A phenylalanine on a helix of the bacterial oxygen regulatory protein NreC marked one side of this site, which extended across a second, partly acidic helix to a loop rich in glycine and serine.

The target sequence: MAKIRVLLTDDHTLFRQGIRTLLSAENDMEVAGEAGNASDAVTVARQVRPDVVLMDIGMTGMSSFEATRIIRKERPETRVVFLSMYDDEDYLAECVDIGASGYVLKESPIDQLVTAIREVHRGGSFLSPRLLTRLVDDFRMQGRGPRQPRFGTLTKRELEILKMLAEGKSVKEIATGFELSVKTVEAHKFNLMRKLDIHNKAQLVQYAIQKKVIRLPEPIPGWG

The starting design, a helical minibinder of 85 residues: SKDAEEVEKLIDKLEKIADKNLDPLFALAYGFIMLKKFKKRGVPKSLIKKVLKKLIKVLEKGVKKDPDVSEELLDLVKREYKKYR

Computed backbone of the complex, before any changes:
Amino acid sequence: MAKIRVLLTDDHTLFRQGIRTLLSAENDMEVAGEAGNASDAVTVARQVRPDVVLMDIGMTGMSSFEATRIIRKERPETRVVFLSMYDDEDYLAECVDIGASGYVLKESPIDQLVTAIREVHRGGSFLSPRLLTRLVDDFRMQGRGPRQPRFGTLTKRELEILKMLAEGKSVKEIATGFELSVKTVEAHKFNLMRKLDIHNKAQLVQYAIQKKVIRLPEPIPGWG
Amino acid sequence: SKDAEEVEKLIDKLEKIADKNLDPLFALAYGFIMLKKFKKRGVPKSLIKKVLKKLIKVLEKGVKKDPDVSEELLDLVKREYKKYR
């Protein structure tokens, strides 16, 4: 059974060694070469003729994007997956422009990298799910901008209830605290969630933190 | 105009991504990024509408082929498109 032949490109020796070990545990792939910079990646790709190149962004010297253009032009069969510390839109746009097949965040679990290698080898593409989720959420929030008519402005009471819900108080606790019926508080909760197009508690907490209605006790992953 | 040329290049690229049986979400991500840049730069709304129309077509194909493309995403882009007429 022919293994997927992978070229690892990263200027951090220990990181490359760790990735090499993890990929060697997979029965369907092997590390066919390594490079510590983008210029060497071009040279090694010519010699090794890998199926997939893992290309780190941010190495010194030749740009990783320029090296990718050269590798792809010289051997279109070689697929390139970028590795990045950054969920950066400009890097992703450049990745697509130059014909790379994948973009994986270095903080991602190794199984996402393995999946990316397999997908691009089959002729597909791969984008780290966290980055995709962020892009969709950004678009959704823009699409939820001013509506006609705009009813997204919360009343003072709705804002107070949003704050208490985001702090983890129950509808019953809120009703007691405001001397309102449970039914009245539920009506306010329903209305504010409709106005904000929010469907679950995680979304409600995320919105409250984003708008500084409450302080975040720990960072919510993926918010920029 | 320069804006029109850049929009046509984007539309062509989205078509090529869709034609190669690539992940329609990859095309959508690229389209969202470029729409954001175009809006910041003040690209005419008629050109923005063209990009949104192309993304809808990519997503319509994706709903049929790719389980990760949801009707909800398609409806989201359709709602944005309607804001321009």
């Amino acid at each position: 059974m022919a293994k997927i032949r992978v070229l690892l490109t990263d200027d951090h020796t220990l990181f490359r060694q760790g990735i090499r070990t993890l990929l060697s545990a997979e029965n369907d792939m092997e590390v066919a070469g390594e490079a510590g910079n983008a210029s060497d990646a071009v040279t090694v790709a010519r010699q090794v003729r890998p199926d997939v190149v893992l290309m780190d962004i941010g190495m010194t010297g030749m740009s990783s994007f320029e090296a990718t253009r050269i590798i792809r032009k010289e051997r279109p069969e070689t697929r390139v997956v970028f590795l990045s510390m950054y969920d950066d839109e400009d890097y992703l746009a450049e990745c697509v422009d130059i014909g790379a097949s994948g973009y994986v965040l270095k903080e991602s679990p190794i199984d996402q990298l393995v999946t990316a290698i397999r997908e691009v080898h089959r002729g597909g593409s791969f984008l780290s799910p966290r980055l995709l989720t962020r892009l969709v959420d950004d678009f959704r929030m823009q699409g939820r901008g001013p509506r006609q008519p705009r009813f997204g402005t919360l009343t003072k009471r709705e804002l107070e209830i949003l704050k208490m819900l985001a702090e983890g108080k129950s509808v019953k606790e809120i009703a007691t605290g405001f001397e309102l019926s449970v039914k009245t508080v539920e009506a306010h909760k329903f209305n504010l969630m409709r106005k904000l197009d929010i469907h679950n508690k995680a979304q409600l907490v995320q919105y409250a933190i984003q708008k500084k209605v409450i302080r975040l006790p720990e960072p919510i992953p993926g918010w920029g | 105009s320069k804006d029109a040329e850049e929009v046509e290049k984007l539309i062509d690229k989205l078509e090529k991504i869709a034609d190669k049986n690539l992940d329609p979400l990859f095309a959508l991500a690229y389209g969202f990024i470029m729409l954001k840049k175009f809006k910041k730069r003040g690209v005419p709304k008629s050109l923005i509408k063209k990009v949104l129309k192309k993304l809808i077509k990519v997503l319509e194909k994706g709903v049929k082929k790719d389980p990760d493309v949801s009707e909800e995403l398609l409806d989201l882009v359709k709602r944005e498109y309607k804001k321009y007429r």

All structures and binding effects here were computed, and experiments might show otherwise.

That phenylalanine, target F139, initially lay against binder F32, L52, L76, V77 and E80. The binder's second helix set F26 and Y30 on target V96, while its K13, K36 and K37 paired with target D97, E89 and D90, respectively.

According to the prediction, the first variant, K36H with K37N and L76E, was worse at holding the target. The lysines had formed salt bridges, and L76, on the binder's fourth helix, had rested against target F139 and R140. The variant could not be placed reliably, so I could not apportion the loss.

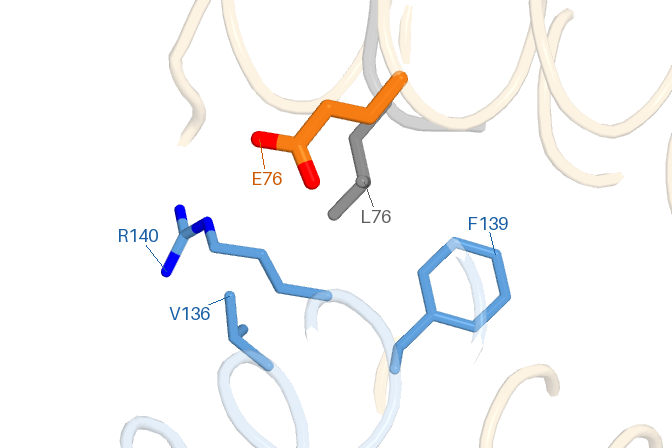
L76E near target V136, F139 and R140, overlaid on the earlier pose, with the old side chain gray, the new one orange and target residues blue. These views use one predicted model apiece and draw its polar contacts as dashes; the text follows the consensus of the predictions, so the two can differ.

With F32Y and L76F, predicted binding dropped. Binder F32 had nestled among target L135, V136 and F139, and L76 had shared F139. An added hydroxyl and a larger side chain may have crowded this patch, but no dependable pose emerged to check that. The starting sequence remained the working design.

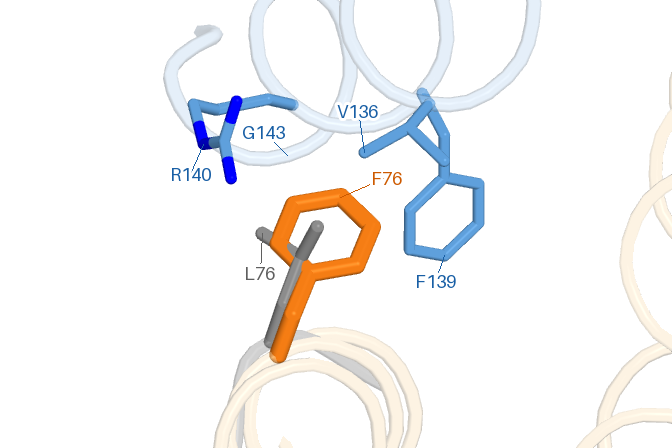
L76F near target V136, F139 and R140, overlaid on the earlier pose.

N21F, L25V and L76V together were expected to leave the binder gripping more tightly. In the binder's loop, N21 had lacked a steady partner, whereas F21 lay against target S101, G124 and S125. Position 25, on the second helix, shifted from target L132 to L127, and V76 kept R140 but lost F139. Binder D23 also gained a hydrogen bond to target S125. The new loop packing plausibly helped, though no edit was isolated, and all three were carried forward.

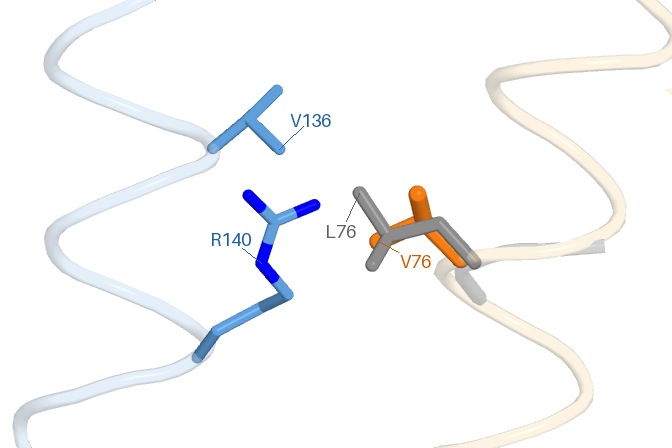
L76V beside target V136 and R140, with the old binder overlaid on the new pose.

The model said P44S with V76D strengthened the interface. Binder loop position 44 had no lasting contact either way, while D76 turned packing against target R140 into a salt bridge. That charge pairing seemed the likelier cause, even as binder F32 lost touch with target L135 and V136. Both edits entered the working design.

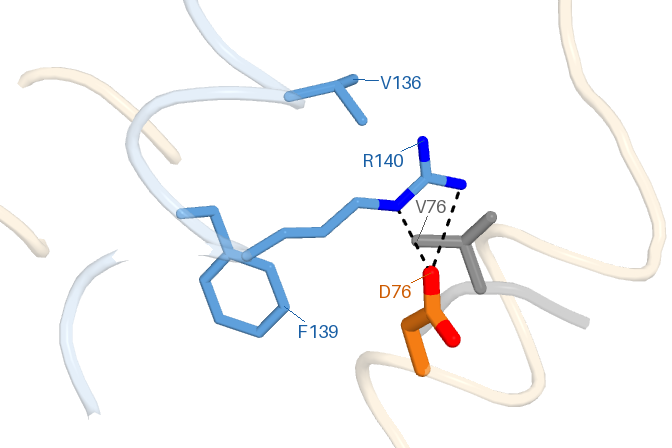
V76D with target V136, F139 and R140.

F26S, Y30H and K40E made the binder far worse at holding the target, by the prediction. Binder F26 had covered target V96, S101, G102 and S125, and Y30 had lain along A93, V96 and D97, hydrogen bonding to the last. K40, on the same helix, had no steady contact. The variant's placement was uncertain, but I suspected that smaller, more polar groups left the surface around V96 poorly covered.

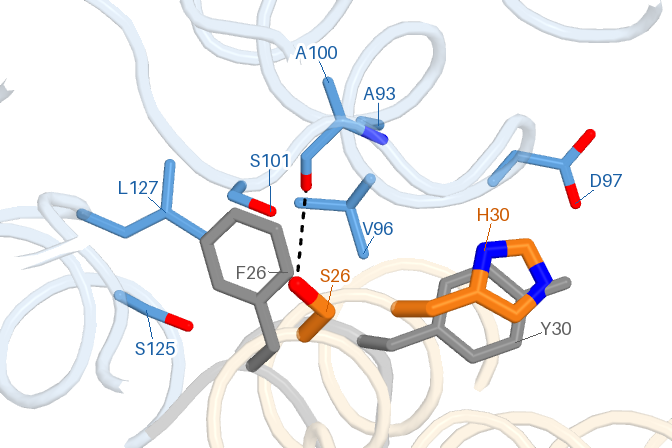
F26S and Y30H with target A93, V96, D97 and S125.

Given F26L alone, computed binding rose, and the edit was kept. Leucine retained target V96, S101 and S125 and gave up G102. The position apparently suited a hydrophobic side chain without needing a ring, although the contacts did not explain the gain.

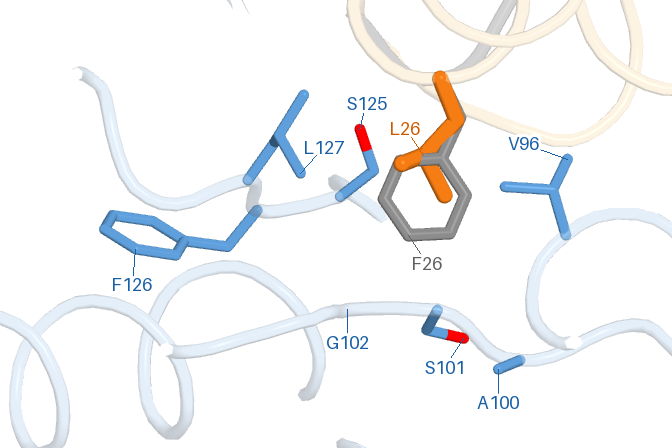
F26L with target V96, S101, G102 and S125.

L22Y with I33K probably loosened binding, as modelled. Binder L22 had made a backbone-to-backbone hydrogen bond with target G123; tyrosine instead bonded to E119 and spread over R122 to G124. On the second helix, I33 had fitted against target E89, L92, A93 and L135. Lysine lost L92 and A93 and paired with D90, while binder K37 lost its own bridge there. Packing thus seemed to have been spent for no extra charge pairing.

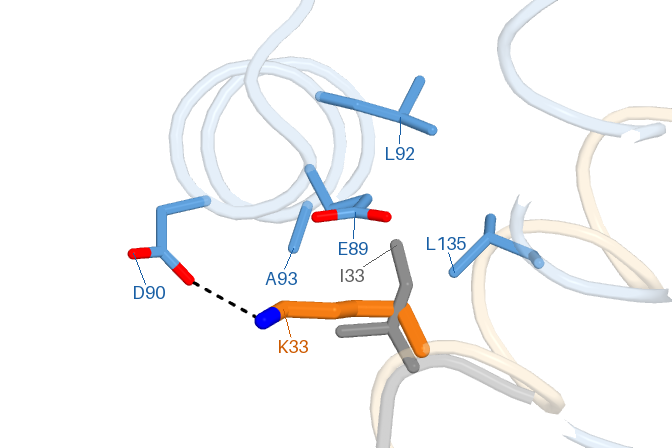
I33K with target E89, D90, L92, A93 and L135.

In the model, F21M, I33N and K83I greatly weakened the interface. The edits removed the ring lying on the target loop and put an amide where isoleucine had met target L92 and L135; binder K83, on the fourth helix, had no regular partner. No trustworthy pose resulted. Both polar replacements at 33 had fared poorly, suggesting a hydrophobic preference, though neither came alone.

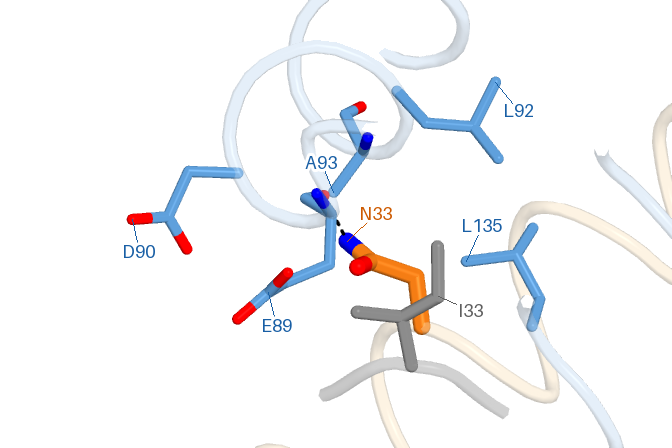
I33N with target E89, L92, A93 and L135.

According to the prediction, D23L with V25T made the binder much worse at holding on. Binder D23 had hydrogen bonded to the backbone and side chain of target S125, whereas leucine could only lean on G124 and S125. T25 touched target L127 as valine had. Binder K13 and K20 also lost bonds to the target backbone, so missing hydrogen bonds were a reasonable explanation.

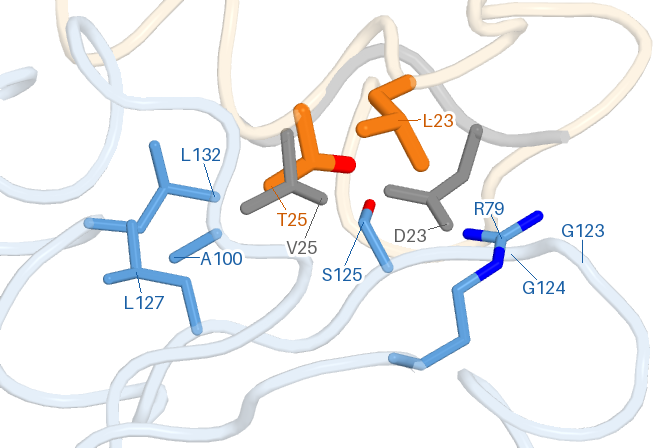
D23L and V25T near target G124, S125 and L127, with the old binder overlaid on the new pose.

With D23N and K40A, predicted binding rose. Asparagine kept aspartate's bonds to target S125 and added one through its own backbone, while binder V25 gained packing on target S125 and F126. Position 40 still had no steady contact. An amide, able to both donate and accept hydrogen bonds, may have suited this loop better. Both edits joined the working design.

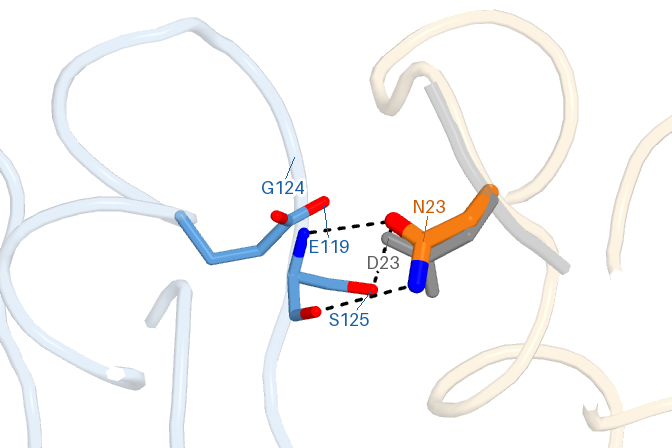
D23N with target E119, G124 and S125.

L22K and G62A were expected to leave the binder less tightly bound. K22 preserved leucine's contacts with target G123, and position 62, on the binder's third helix, had no stable partner before or after. However, binder N23 lost its side-chain bonds to target S125, hinting at an indirect disturbance of the loop.

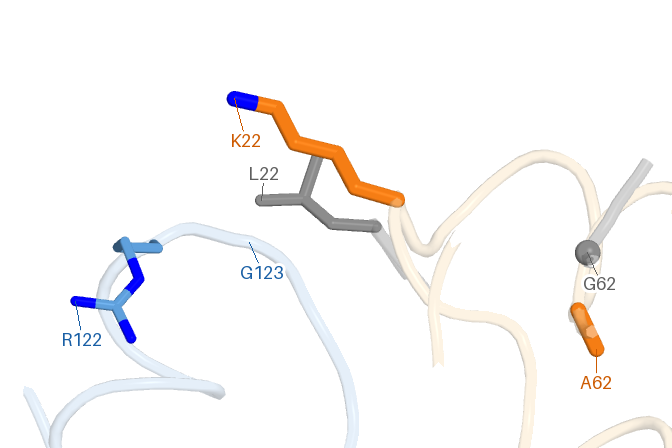
L22K and G62A, with target R122 and G123 drawn and the old binder overlaid on the new pose.

The model said F32I weakened the interface. Isoleucine kept target F139 and added L135, but binder L35 lost F139 and N23 lost its backbone bond to target S125. Perhaps the flat ring supported the surrounding packing better than a branched chain could.

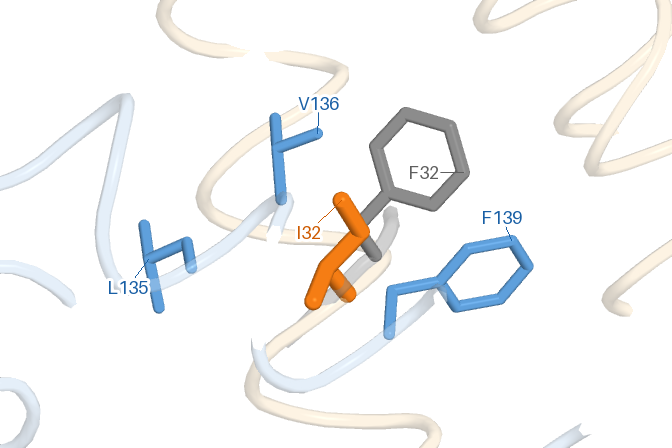
F32I with target L135, V136 and F139.

K20H with N23Y made the binder's predicted hold far worse. K20, on the first helix, had bonded to the backbone of target G99 despite sitting near the like charge of target R72; histidine engaged neither. Y23 kept only its backbone bond to target S125. Losing these hydrogen bonds apparently outweighed any relief from repulsion.

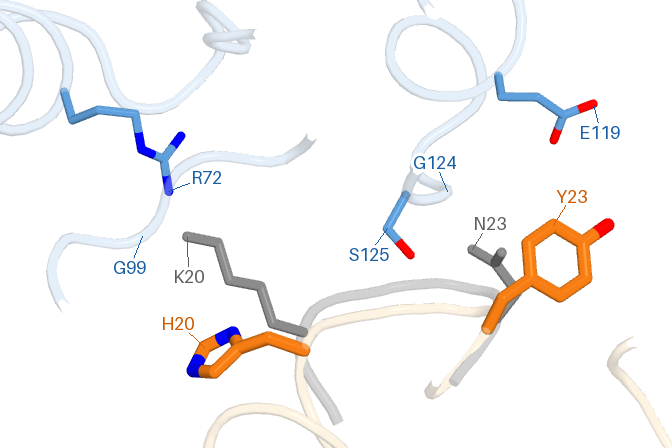
N23Y and K20H with target R72, G99 and S125.

Given D76V and E80N, computed binding fell. Valine traded the salt bridge with target R140 for contact with V136 and F139, while N80, a turn further along, stayed on F139. Binder N23 gained a bond to target E119 but lost its backbone bond to S125, and V25 slipped off S125 and F126. The result fitted the earlier suggestion that the bridge mattered.

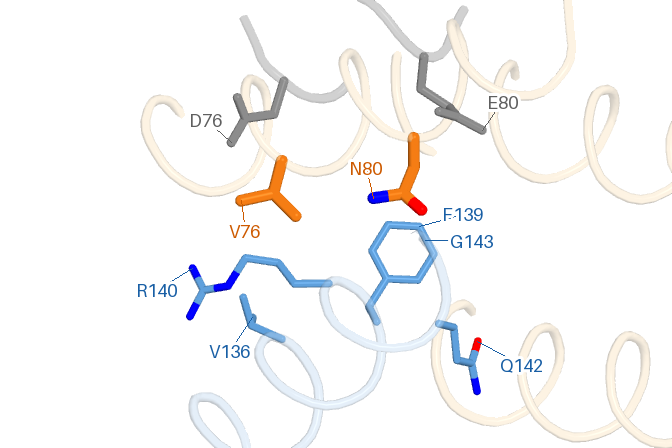
D76V and E80N with target V136, F139 and R140.

F32H alone probably left the binder far less tightly bound, going by the model. Phenylalanine had rested on target F139, and the histidine variant found no convincing pose. Taken with the tyrosine and isoleucine variants, this suggested that the position favored a ring that was also nonpolar.

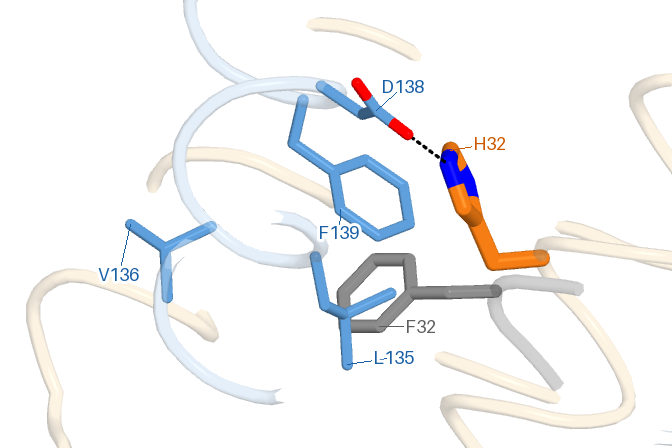
F32H with target L135, V136, D138 and F139.

The best design carried N21F, D23N, L25V, F26L, K40A, P44S and L76D, and was predicted to bind far better than the start, with a confidently modelled interface.

Its sequence: SKDAEEVEKLIDKLEKIADKFLNPVLALAYGFIMLKKFKARGVSKSLIKKVLKKLIKVLEKGVKKDPDVSEELLDDVKREYKKYR

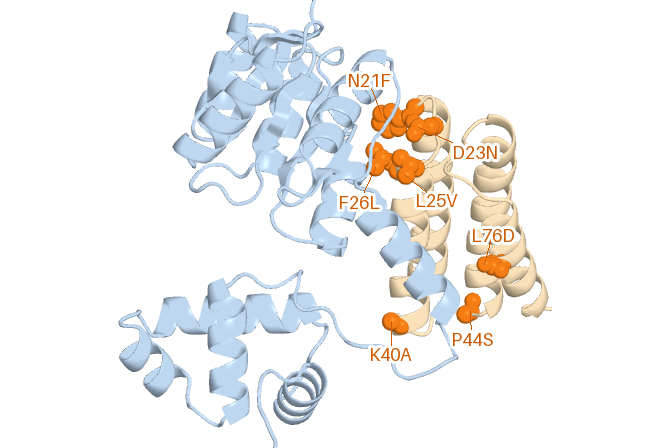
The final complex, with the target pale blue, the binder pale orange and side chains that differ from the start as orange spheres.

Against the target's G123 to S125 loop, the predictions favored a binder with phenylalanine at 21, leucine at 22, a hydrogen-bonding asparagine at 23 and valine at 25. Over target L92, A93 and V96, they favored hydrophobic cover from binder L26, Y30 and I33, and against target F139, phenylalanine at 32. Around that core, the preferred design set lysines at 13, 36 and 37 opposite the target's acids, K20 by the backbone of target G99, and aspartate at 76 opposite target R140. They disfavored bulky replacements at 23, small polar or charged groups at 26, 30 and 33, and every substitute tried for F32, although much of that evidence came from combined edits.